# Reshaping a minibinder against a DUF1907 protein

The target is a DUF1907 domain-containing protein from Strongyloidea nematodes, possibly just one domain of it. The site is a set of beta strands and neighboring loops, met by a 93-residue minibinder.

Target sequence: MGDLGVSAQPGPGEVVHIKCSQRIGKESFPQCIQESLARHYGQSCVSLAGIFALLRGNASVHIAPDFPDKSFRSREEFDQWLQIFNLSAPLICASVINSYDPGFGLRMHHTHCYSSHNDAGHFNNDITPETVEYEGWFTAAEKIYRID

Starting binder: MKTEIEKLSELADLLLKKIEEGEKEFTDDDGKRYSILDKDYYVDKNGNFMFQVIVAVLDPDNDSVIELRVFTFKLDKNGDLKLRVVPVFKFKR

Structure prediction before any mutation:
């Protein structure tokens, strides 16, 4: 089993190093980190930013083709607008992860990834759980500005 | 005198303009340099259409990243993007 280092919980100003292989569950690498963060902080909103590498395996990614018009009426229309691709390791990914959304519209995690072949997209999950390997480094946001 | 929120809102307006123009880097009126690292659209848990932009603030003396700012916008009923929240990450060196 590839164990995630989800027991490591960063404080402000700390860098958390996580290394794992083989995915057992359905949850993506950033989602597992998000769930651990949420469990630790409860209703306190903490944001992490980090970089991780997909060292082995393949990932499903999406790209939004253009800046959207205001015409989206449903989730299905939004999904049809997205383009989905398969990218091979190595991928370098940047993640923003939130423990809790107190009503700002924050998503719980989001990851952008880059390949060595100039492919880029937004990470959905690996699609090779048996062979996947991850290594990542994460830190907490110093401030969160709220706009009303 | 401008508040931090007013400054962020003005920067957000400039950011959206630069994105529309297709720029990947830009400079504000104070000479600060920024790099647009990511932009993405999503639907939140309540069905709201959202737009998020990850921006690096660059060191004035070199190209190193000294901050990340994650501008999060909500699409309102009129089709306008309204800034909602900006997490800020500072890199200690």
């Amino acid at each position: 089993m590839g164990d995630l280092g989800v027991s490591a919980q960063p404080g402000p100003g700390e860098v958390v190093h996580i290394k794992c292989s083989q995915r057992i569950g359905k949850e993506s690498f950033p989602q597992c980190i998000q769930e651990s963060l949420a469990r630790h902080y409860g209703q306190s909103c903490v944001s992490l930013a980090g970089i991780f590498a997909l060292l082995r395996g393949n990932a499903s990614v999406h790209i939004a083709p253009d800046f959207p018009d205001k015409s989206f009426r449903s989730r299905e229309e939004f999904d049809q607008w997205l383009q989905i691709f398969n990218l091979s390791a190595p991928l370098i990914c940047a993640s923003v992860i939130n423990s809790y959304d107190p009503g700002f519209g924050l998503r719980m995690h989001h990851t952008h990834c880059y390949s060595s072949h100039n492919d880029a997209g937004h990470f959905n999950n690996d699609i090779t759980p048996e062979t996947v390997e991850y290594e990542g480094w994460f830190t907490a946001a110093e401030k969160i500005y709220r706009i009303d | 005198m401008k508040t931090e929120i007013e400054k962020l809102s003005e920067l957000a307006d400039l950011l959206l303009k630069k994105i529309e123009e297709g720029e990947k880097e830009f400079t504000d009126d104070d000479g600060k340099r920024y790099s647009i690292l990511d932009k993405d659209y999503y639907v939140d848990k309540n069905g709201n259409f959202m737009f998020q932009v990850i921006v690096a603030v660059l060191d004035p003396d070199n190209d190193s990243v000294i901050e990340l700012r994650v501008f999060t916008f909500k699409l309102d009923k009129n089709g306008d993007l309204k800034l909602r929240v900006v997490p800020v990450f500072k890199f200690k060196r």

All structures and outcomes here are computed, with nothing measured in a lab. Each variant is compared with the parent sequence, the best design up to that point.

## Strand 5 and the first helix

Binder G79, in strand 5, only grazes target K70. Would dropping G79V mean missing a better binder?

No, predicted binding falls sharply, and no reliable pose emerges. So slight a contact explains little; the binder's fold may need glycine's backbone flexibility here.

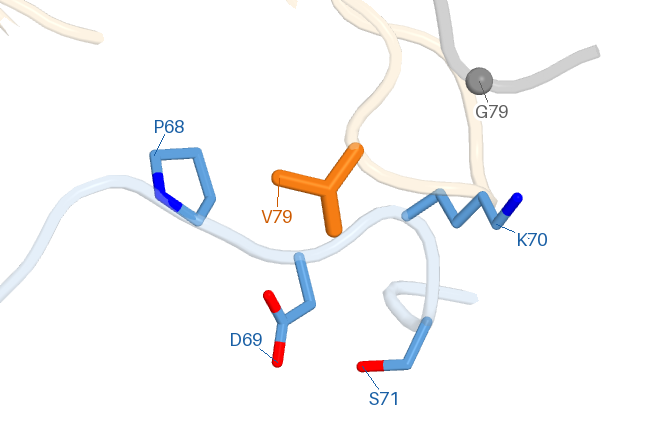
G79V, overlaid on the parent's pose near target P68, D69, K70 and S71, with the old side chain gray, the new one orange and target residues blue. Dashes in these pictures mark polar contacts in a single prediction; the text counts only contacts that most of the models share.

Binder L8, in helix 1, rests against target Y145. Is L8M a gain, a loss or a wash?

A wash, by prediction, so leucine stays. Methionine keeps the contact, and binder E4 gains bonds to target K143 and Y145 without evident benefit. Either hydrophobic side chain seems adequate.

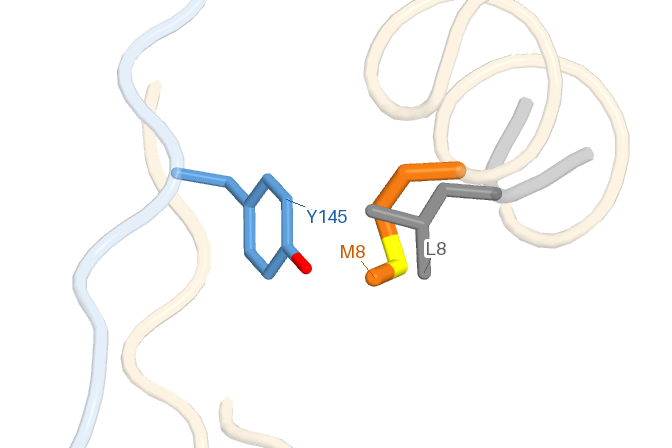
L8M beside target Y145.

## Strand 2 and the target's G105 loop

Binder Y42 hydrogen-bonds to the backbone of target G105 and lies against R107. Does Y42E bind worse than the parent sequence?

Yes, it is predicted to. Glutamate forms salt bridges with target R75 and R107 but loses the G105 bond. Exposed charge pairs apparently cannot make up for tyrosine's ring and hydroxyl.

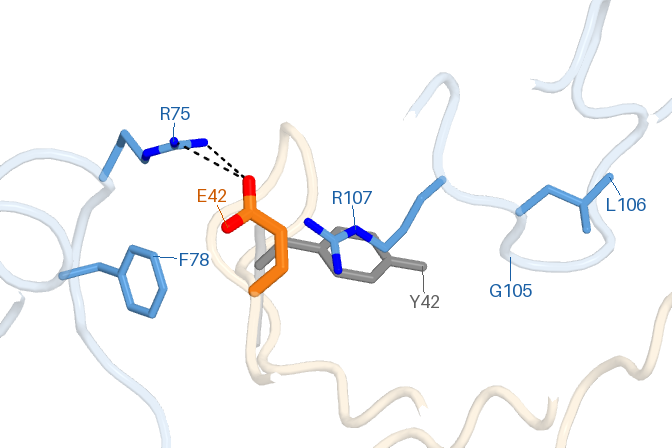
Y42E among target R75, F78, G105, L106 and R107.

Binder D44 sits against target G105. Would skipping D44S pass up an improvement?

Yes, modelled binding improves, and D44S joins the parent sequence. Serine touches the same glycine, so the contacts offer no explanation. A small, neutral group may be easier to fit against the loop.

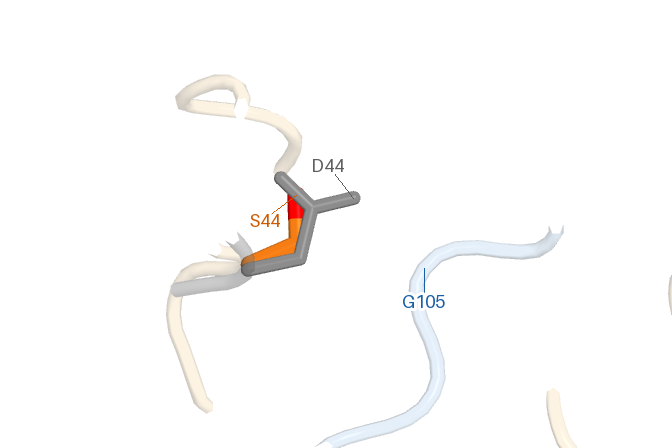
D44S next to target G105.

Y42R again replaces the binder tyrosine that meets target G105 and R107. Does it help, hurt or change nothing?

It hurts badly in the prediction, leaving no trustworthy pose. Arginine gives up the ring and probably brings positive charge too near target R107.

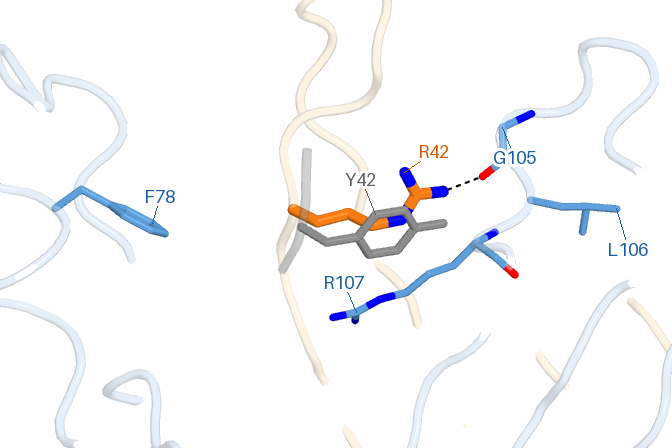
Y42R near target F78, G105, L106 and R107.

K39H replaces a binder lysine that brushes target H122, while Y42N replaces that same tyrosine. Is the pair weaker than the parent sequence?

Yes, much weaker as computed. Histidine still only brushes H122. Asparagine touches R107 but loses the G105 bond, and binder Q52 loses its bond to R107. The earlier tyrosine replacements make Y42N the likelier cause, though it is not isolated.

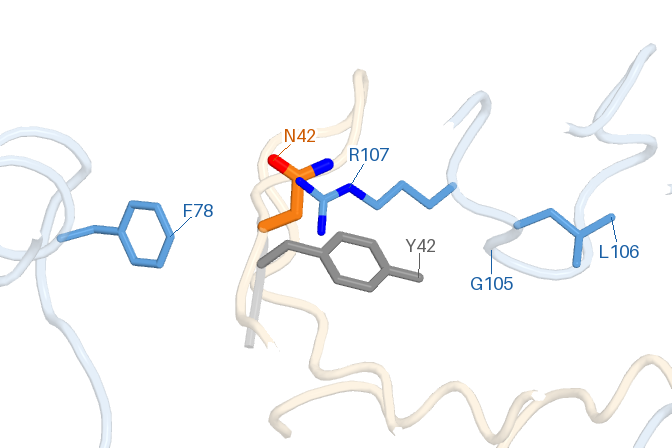
Y42N with target F78, G105, L106 and R107.

## Contacts across strands 2 and 5

Binder Y41 nestles against target F67, P68 and F78, and binder L83 against target I147. Would discarding Y41F with L83F cost us a better binder?

No, expected binding drops steeply, with no dependable pose. Losing the hydroxyl at 41 or adding bulk at 83 could be responsible; this variant cannot separate them.

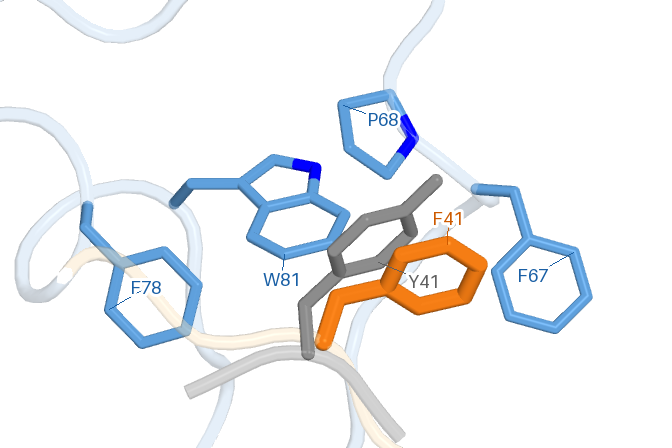
Y41F, overlaid on the parent's pose by target F67, P68, F78 and W81.

Binder V43, in strand 2, contacts target R75 and F78. Is V43I up, down or level?

Level in the model, so valine remains. Isoleucine touches the same residues, and its extra carbon seems to add nothing useful.

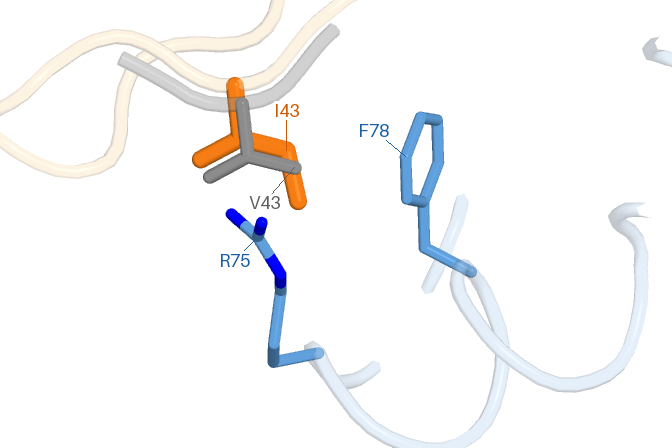
V43I against target R75 and F78.

Binder F89, in strand 5, covers target S47, L48, A49, A140 and A141. Does F89L fall short of the parent sequence?

Yes, far short by prediction, and no convincing pose is found. This patch of mostly small residues probably needs a broad ring, which leucine cannot supply.

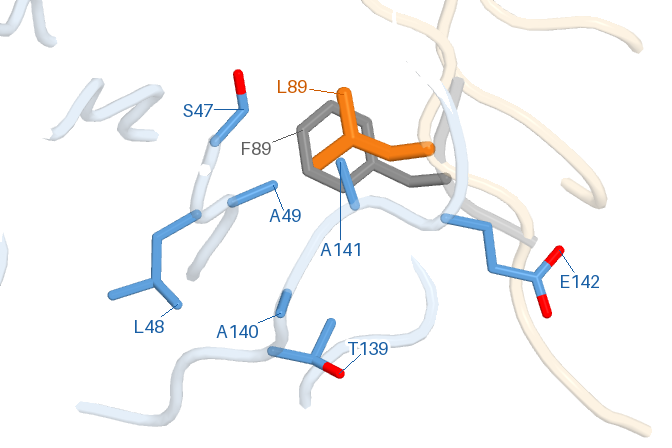
F89L by target S47, L48, A49, A140 and A141.

Binder K39, in strand 2, has only a glancing contact with target H122. Would leaving out K39R sacrifice a gain?

No, predicted binding is about the same, and lysine stays. Arginine reaches target F67, while binder V43 loses touch with target F78. The position seems peripheral.

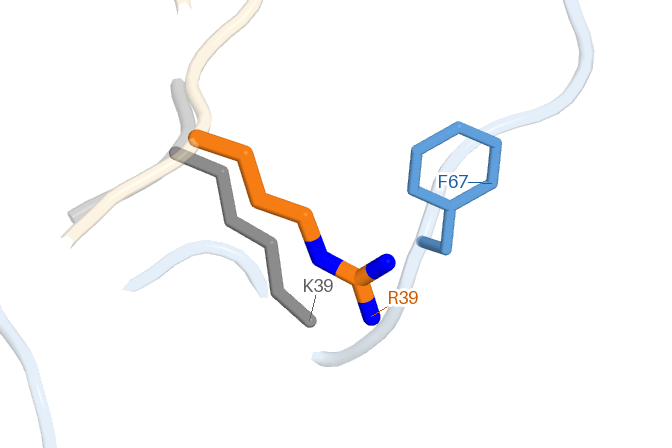
K39R beside target F67.

## Strand 5 along the target's sheet

Binder V85 leans on target F104 and L106. Is V85N a gain, a loss or neither?

A large computed loss, with no reliable pose. Asparagine would put a polar amide among hydrophobic side chains, and it generally suits a strand less well than valine.

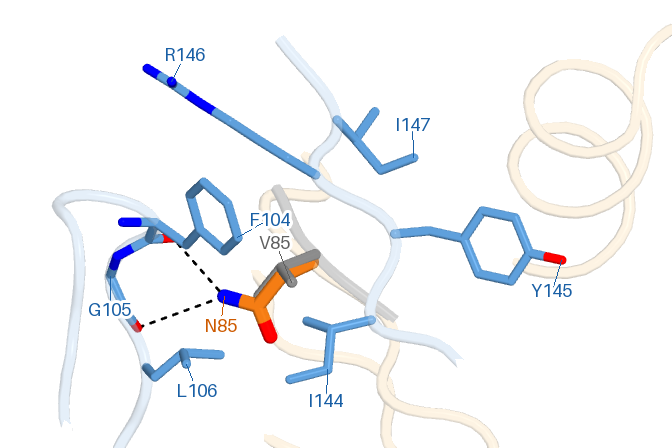
V85N near target F104, L106, I144 and I147.

Binder V88 makes backbone hydrogen bonds with target E142 and K143 and touches Y145; binder F91 skims target T139. Does V88Y with F91H bind worse than the parent sequence?

Yes, far worse in the prediction, which cannot settle on a pose. Tyrosine might crowd the paired strands, or histidine might be too polar, but neither is tested alone.

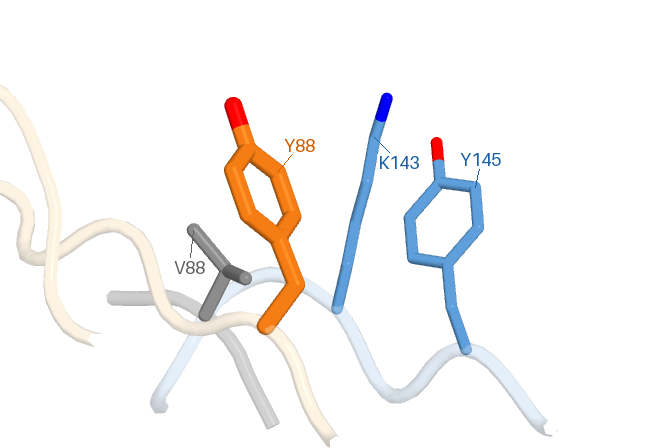
V88Y beside target K143 and Y145.

V43T alters the binder's contact with target R75 and F78, and F89V replaces its ring over target S47 to A49, A140 and A141. Would setting this pair aside forfeit a better binder?

No, modelled binding declines severely and the pose is uncertain. The result with F89L suggests that losing the ring is enough, although threonine's polarity may contribute.

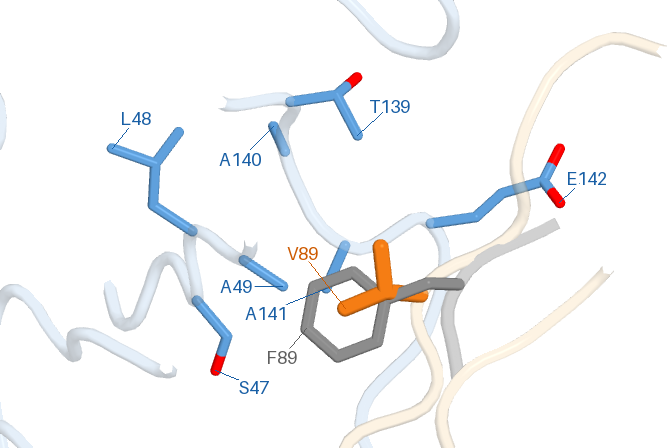
F89V by target S47, L48, A49, A140 and A141.

Binder P87 touches target S47 and I144. Does P87M gain ground, lose it or hold steady?

It gains predicted affinity and enters the parent sequence. Methionine keeps both contacts and reaches target L106. Binder K90 gains a salt bridge to target E142, and binder K92 a backbone bond to target G13, though some strand 2 contacts lapse. Methionine probably fills hydrophobic space, and removing proline may let the strand lie more naturally.

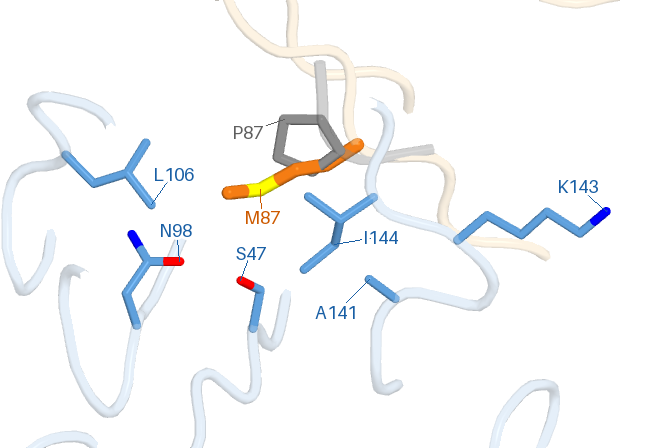
P87M among target S47, L106 and I144.

Binder V85 now contacts target F104, while binder V88 pairs with the backbone of target E142 and K143 and touches Y145. Is V85M with V88I worse than the parent sequence?

No, it is predicted to bind better, and both replacements are kept. M85 reaches target F104, L106 and I144. I88 retains valine's contacts and also presses against K143. Fuller hydrophobic packing is a plausible reason, but the credit cannot be divided.

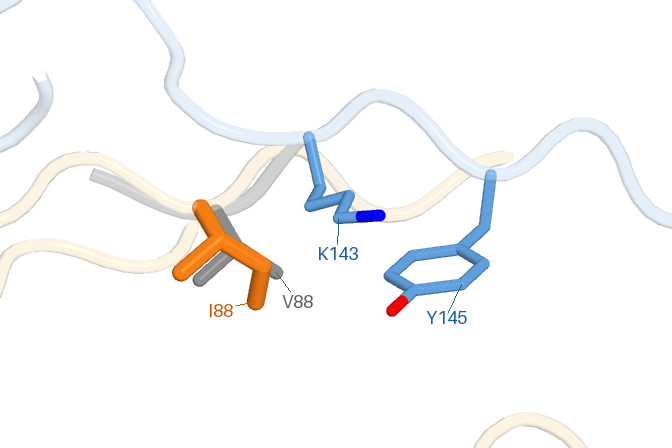
V88I against target K143 and Y145.

## What the target wants from a binder

The best design overall carries D44S, V85M, P87M and V88I, and is predicted to bind far better than the starting binder, in a confidently modelled complex.

Final binder: MKTEIEKLSELADLLLKKIEEGEKEFTDDDGKRYSILDKDYYVSKNGNFMFQVIVAVLDPDNDSVIELRVFTFKLDKNGDLKLRMVMIFKFKR

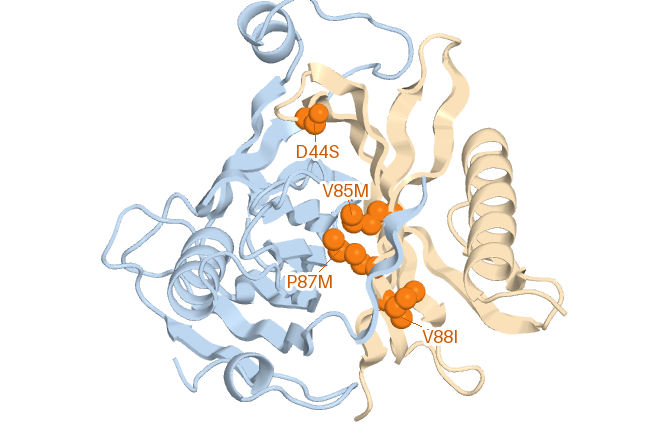
The final complex, with the target pale blue, the binder pale orange and the side chains changed from the start as orange spheres.

The predictions favor a binder strand, residues 84 to 88, that pairs with the target's backbone between E142 and I147. They favor methionines at 85 and 87 to cover target L106 and I144, valine or isoleucine at 88 against target Y145, and phenylalanine at 89 over the patch around target A49 and A140.

On strand 2, they favor tyrosine at 42 for target G105 and R107, and serine over aspartate at 44. Binder D38 bonds to target H110, H112 and H122, and binder D40 pairs with target R107, though neither was varied. Binder positions 8, 39 and 43 tolerate the conservative replacements tried singly.

The modelling argues against valine at 79, asparagine at 85, smaller aliphatic side chains at 89 and charged ones at 42. The pairs K39H with Y42N, Y41F with L83F, and V88Y with F91H are also disfavored, with the responsible member unresolved.